Interviewer: The target is a GIY-YIG domain-containing protein from Planctomycetota, with this sequence: MSRRTRRLHHRIYVVELDPAVRRERRFIRQNRYTKPGQTCLYVGSTGLDPLIRYANHLRGHKGCPLVRRHAIRLRPDLFADFPAMTWADAVATEEAWAKELREAGYAVYQH

The binder is a nanobody, starting from: QVQLQESGGGLVQPGGSLRLSCAASGTIVSRTTMGWYRQAPGKERELVASIISDGRALYAESVEGRFTISRDNVKNTLYLQMNSLKPEDTAMYYCRDLRTNSWGQGTQVTVSS

Where does it sit?

Designer: On a helical face of the target bearing D89, W97 and E100, and on the neighbouring loop around D81 and F82. All structures and binding effects here are computed predictions, with no experimental measurements behind them. Numbering is sequential along each chain and follows no antibody scheme.

Interviewer: What does I52F/D54N/L98F do to the nanobody?

Designer: Predicted binding is greatly improved. In CDR2, I52 rests against target F82, whereas F52 also reaches T93, A96 and W97. In CDR3, F98 lies against target F82 and W97, where leucine only grazes W97. Position 54 stays peripheral. The rings probably cover this largely nonpolar patch better, though no substitution can take sole credit. This variant becomes the template, the best design so far and the base for further changes.

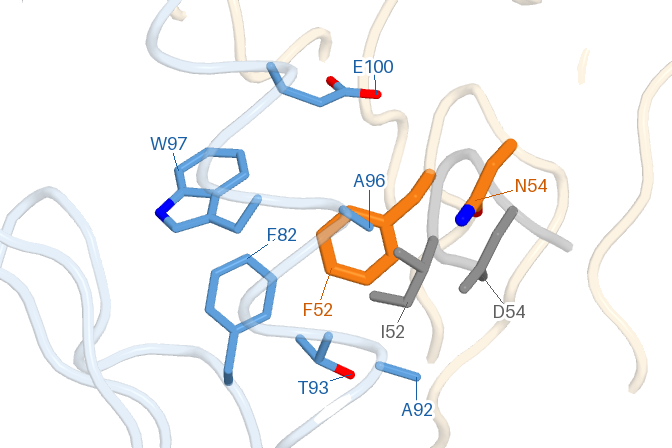
I52F and D54N near target F82, T93, A96 and W97, with old side chains gray, new ones orange and target residues blue. Throughout, dashed lines are the polar contacts of just the one model drawn; the discussion ignores those that don't recur across predictions.

Interviewer: And R99E, in CDR3?

Designer: It is predicted to be very harmful. Arginine forms a salt bridge with target E103, which glutamate hardly reaches. Placing a negative charge beside an acidic surface probably adds repulsion.

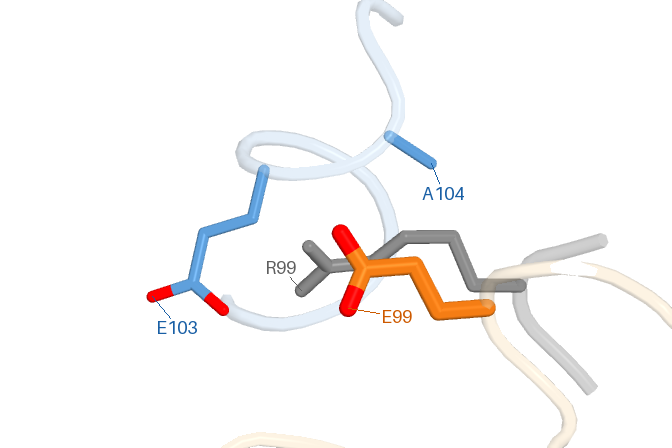
R99E beside target E103 and A104.

Interviewer: What about N54M?

Designer: Predicted binding is reduced. Methionine settles against target A96, which asparagine only brushes, so the contacts do not explain the loss.

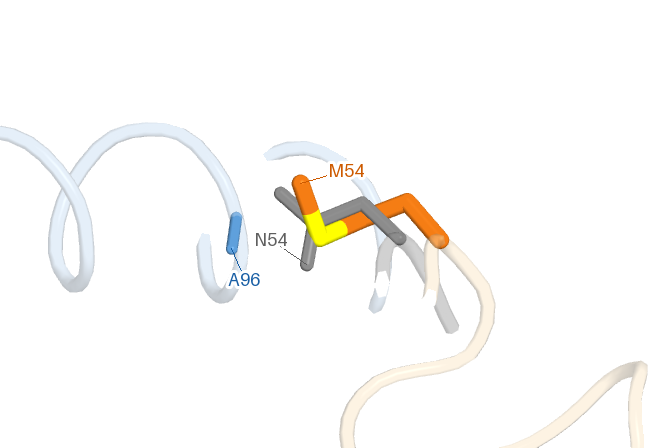
N54M beside target A96.

Interviewer: Next door in CDR2, how does S53A fare?

Designer: It is predicted to be helpful, and joins the template. Serine's side-chain hydrogen bond to target E100 gives way to alanine's packing against that residue, while the backbone hydrogen bond stays. The hydroxyl may not repay the cost of shedding its water.

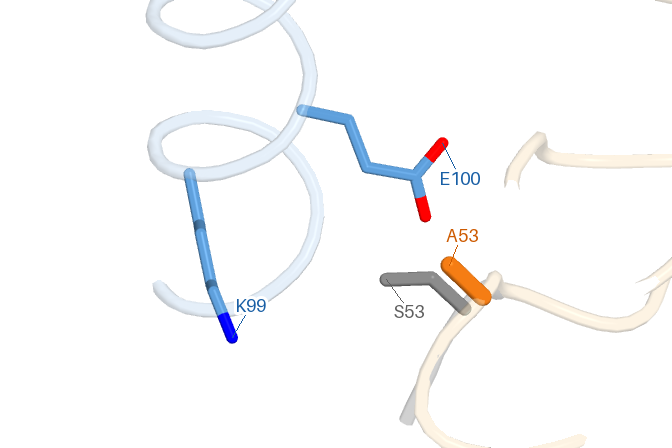
S53A with target K99 and E100.

Interviewer: What happens with T33H, in CDR1?

Designer: Predicted binding is sharply reduced. Histidine gains contact with target F82 and W97 and keeps the backbone hydrogen bond to E100, but loses threonine's side-chain bond to it. Binder F98 also comes off target F82, suggesting crowding.

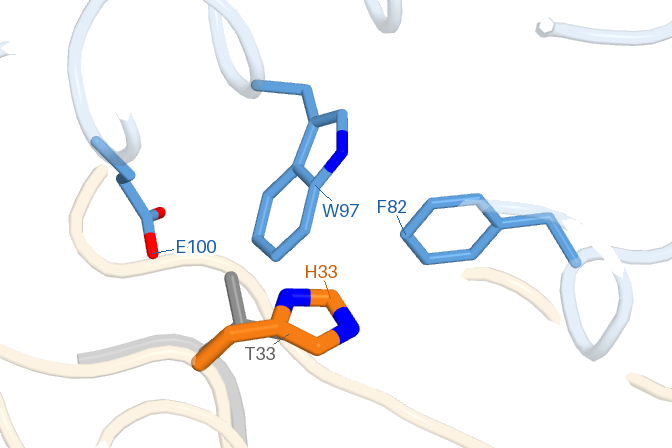
T33H among target F82, W97 and E100.

Interviewer: And S50A/A53G/F98M?

Designer: Together they reduce predicted binding. Methionine retains the contacts with target F82 and W97, but A50 loses a faint touch on F82, and G53 no longer holds target E100. Glycine may loosen the loop, although its effect is not isolated.

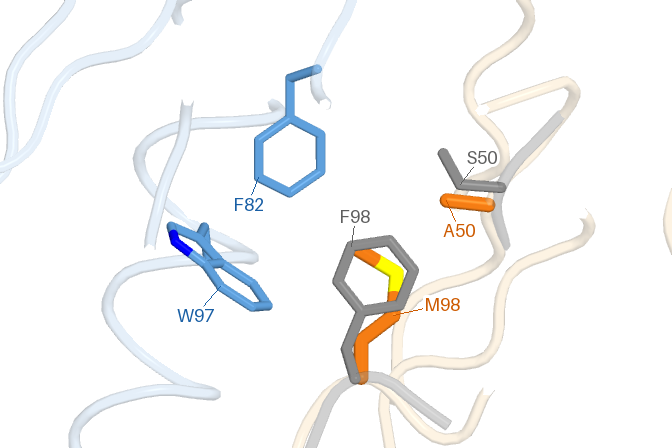
F98M and S50A near target F82 and W97.

Interviewer: What does R99I do?

Designer: Predicted binding is improved. In the current template, arginine no longer has a steady partner, whereas isoleucine nestles against target W97 and A104. A compact hydrophobic side chain seems to suit this stretch of helix. The template now includes I99.

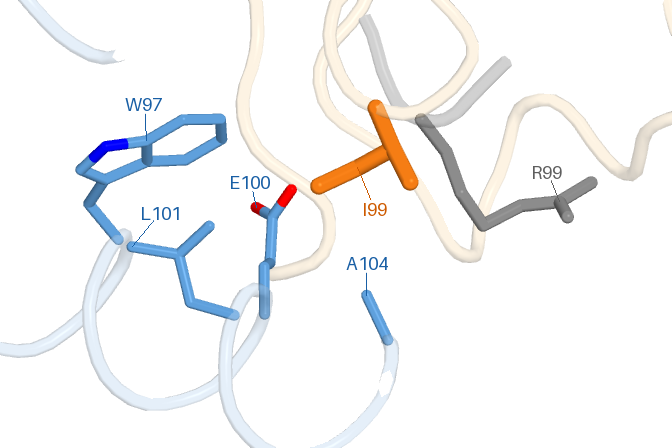
R99I with target W97, E100, L101 and A104.

Interviewer: How about F52T/A53S/F98L?

Designer: This variant is predicted to be harmful. T52 keeps only target A96 from the ring's former partners, and L98 keeps target W97 but loses F82. S53 restores a hydrogen bond to target E100, and binder N54 gains one to the backbone of target A92. These apparently cannot offset the lost aromatic packing.

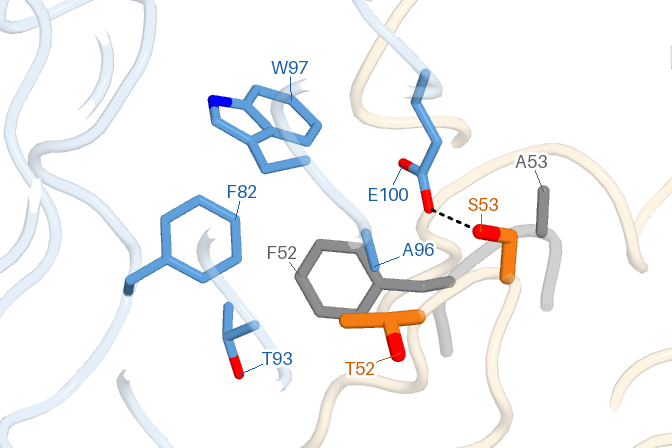
F52T and A53S near target F82, A96, W97 and E100.

Interviewer: And T33L?

Designer: Predicted binding is greatly reduced. Leucine still meets target F82 and W97, but its side chain cannot hydrogen-bond to E100, and binder F98 loses both aromatic partners. As with histidine, the likely trouble is extra bulk and a missing hydroxyl.

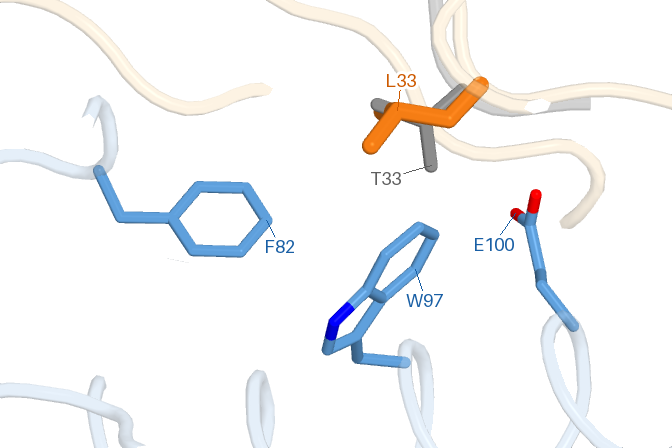
T33L among target F82, W97 and E100.

Interviewer: What comes of F98Y?

Designer: A large reduction in predicted binding. Either ring contacts target F82 and W97, and the only contact lost is between binder T33 and target F82. That hardly explains so large an effect, though burying the added hydroxyl could be costly.

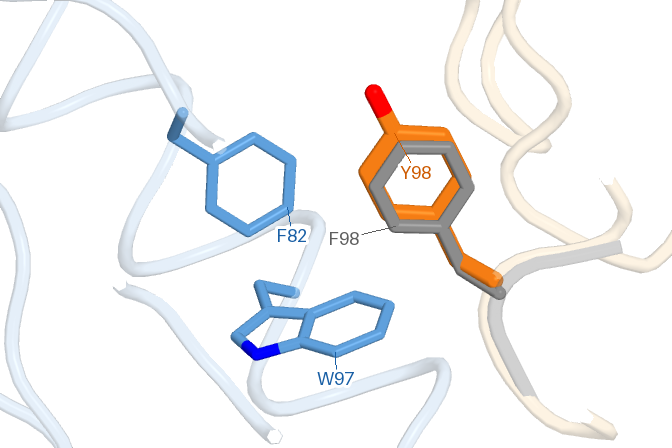
F98Y beside target F82 and W97.

Interviewer: What about F52D?

Designer: It is predicted to be very harmful, and the nanobody cannot be placed reliably. Phenylalanine spans target F82, T93, A96 and W97, a surface that a short, charged aspartate would presumably cover poorly.

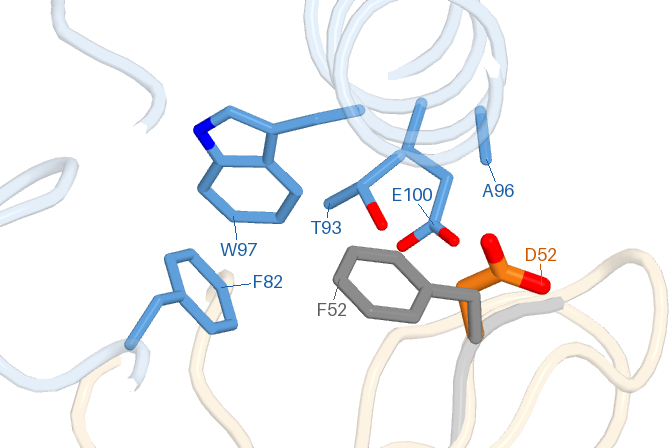
F52D, overlaid on the template's pose, with target F82, T93, A96 and W97.

Interviewer: And F52Y?

Designer: Predicted binding is again greatly reduced. The binding arrangement is too uncertain to assign new contacts. Since tyrosine adds only a hydroxyl, the space around the ring may be too tight or too nonpolar for it.

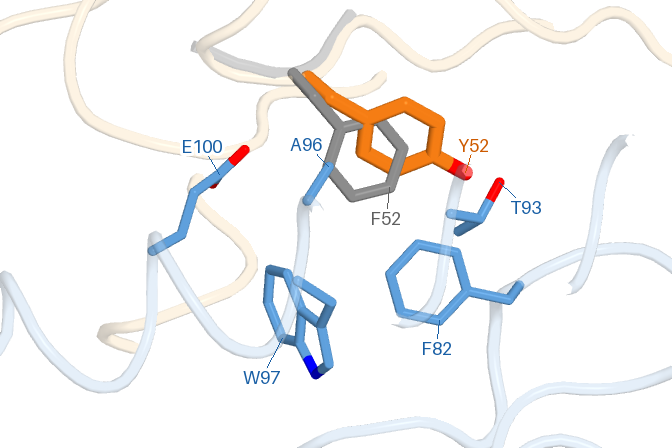
F52Y with target F82, T93, A96 and W97.

Interviewer: How does R96V, in CDR3, turn out?

Designer: It strongly reduces predicted binding. Arginine's salt bridge to target D81 disappears, valine finds no lasting partner, and the nanobody shifts, with its T33 leaving target F82. The charge pair probably anchors the binder to the loop.

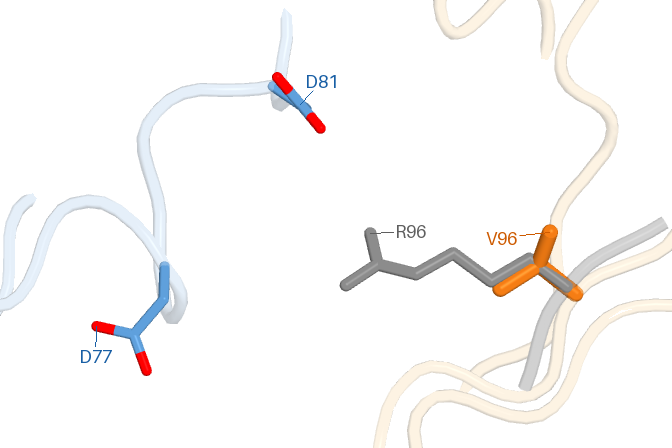
R96V near target D77 and D81.

Interviewer: What about S50V/N54L/I99Y?

Designer: The combination is predicted to be very harmful, with no dependable placement. In the template, S50 and N54 only skim the target, while I99 fits against target W97 and A104. The replacements might crowd the interface, but the blame cannot be divided.

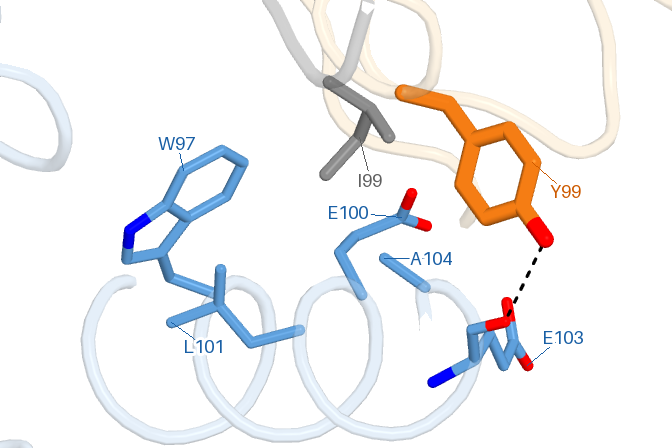
I99Y near target W97, E100, E103 and A104.

Interviewer: And S50P/Y59R/F98G?

Designer: Predicted binding is greatly reduced, and the geometry is again uncertain. Glycine removes the ring that meets target F82 and W97, proline may distort the start of CDR2, and arginine replaces a tyrosine that grazes target P83. Any of them could contribute.

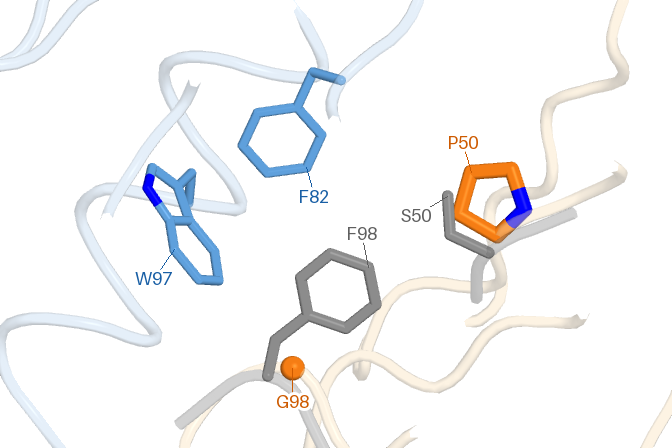
F98G and S50P near target F82 and W97.

Interviewer: What does S50I do alone?

Designer: It is predicted to be harmful. Isoleucine presses against target F82 and P83, where serine only brushes F82. Despite some gains nearby, binder T33 and L47 lose target F82, and binder F52 loses target A96. Filling this space seems to displace useful neighbours.

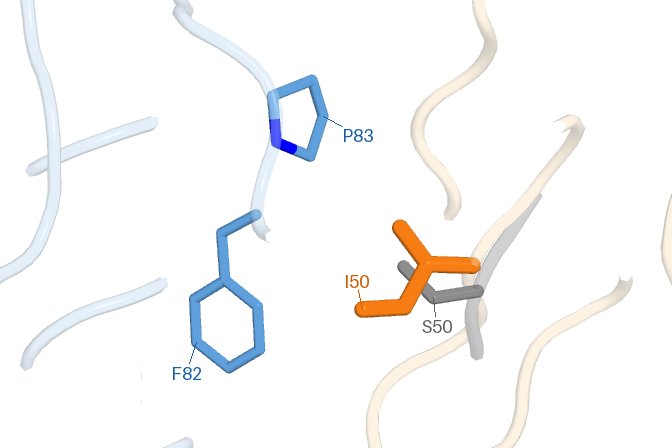
S50I beside target F82 and P83.

Interviewer: And F52T by itself?

Designer: Predicted binding is sharply reduced, leaving no trustworthy pose. Threonine is probably too small to bridge target F82 and the helix as the ring does. The loss is milder alongside A53S/F98L, so a substitution's effect can depend on its company.

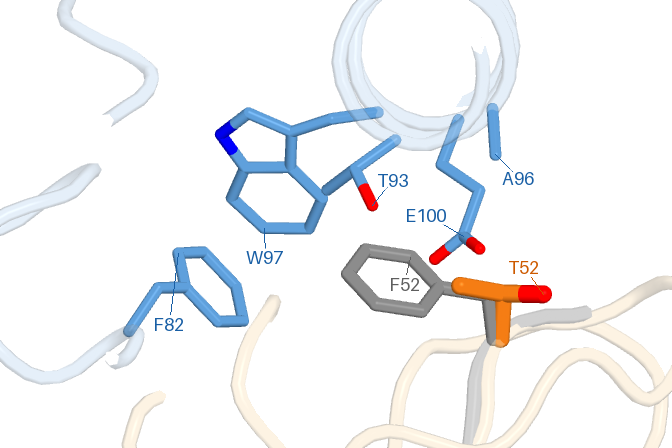
F52T, overlaid on the template's pose, with target F82, T93, A96 and W97.

Interviewer: How about T32Q/R56H/I99N?

Designer: This variant reduces predicted binding. In CDR2, H56 stays against target A92 and T93 and hydrogen-bonds to T93, but lacks arginine's salt bridge to D89. N99 gives up target W97 and A104, while position 32 remains marginal. Either the lost charge pair or the lost packing could matter.

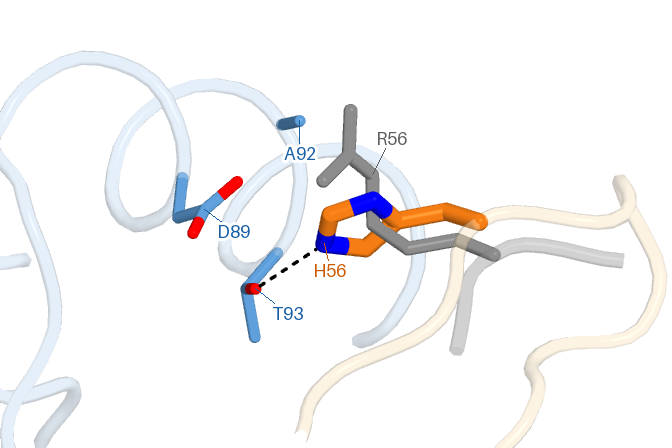
R56H with target D89, A92 and T93.

Interviewer: And R56Y/R96N/I99Y?

Designer: It is predicted to be very harmful, and no reliable complex emerges. The arginines that pair with target D89 and D81 are both gone, and a larger ring replaces the isoleucine beside target W97. Losing those charges is a plausible cause, though not an isolated one.

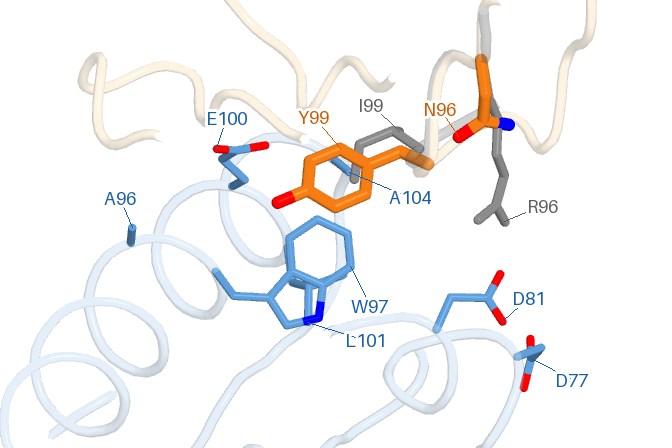
I99Y and R96N, overlaid on the template's pose, near target D81, W97, E100 and A104.

Interviewer: Which design comes out best overall?

Designer: The template carrying I52F/S53A/D54N/L98F/R99I. Its predicted binding is greatly improved over the start, and its interface is modelled with confidence. Its sequence is: QVQLQESGGGLVQPGGSLRLSCAASGTIVSRTTMGWYRQAPGKERELVASIFANGRALYAESVEGRFTISRDNVKNTLYLQMNSLKPEDTAMYYCRDFITNSWGQGTQVTVSS

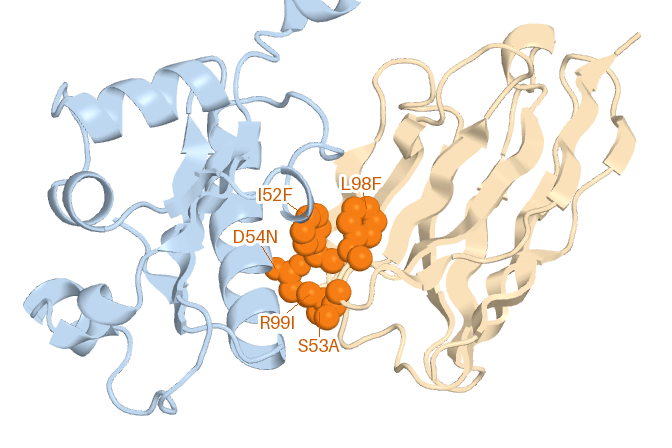
The final complex, with the target pale blue, the binder pale orange and side chains that differ from the start as orange spheres.

Interviewer: So what does this target want from a binder?

Designer: The predictions favor a hydrophobic centre over target F82 and W97, made of phenylalanines at binder positions 52 and 98, with isoleucine at 99 extending it to target A104. Around it they favor partners for the target's acids: binder R96 for D81, binder T33 with its small side chain and hydroxyl for E100 and, less certainly, binder R56 for D89. Alanine suits position 53, whose backbone also holds target E100. Binder Y37, L47 and L58 line the target's loop and binder E64 pairs with target R6, though no variant tests them.

The predictions disfavor tyrosine in place of either phenylalanine, small polar residues at 52, negative charge at 99, methionine at 54 and extra bulk at 33 or 50. They suggest judging each new contact together with what its neighbours lose.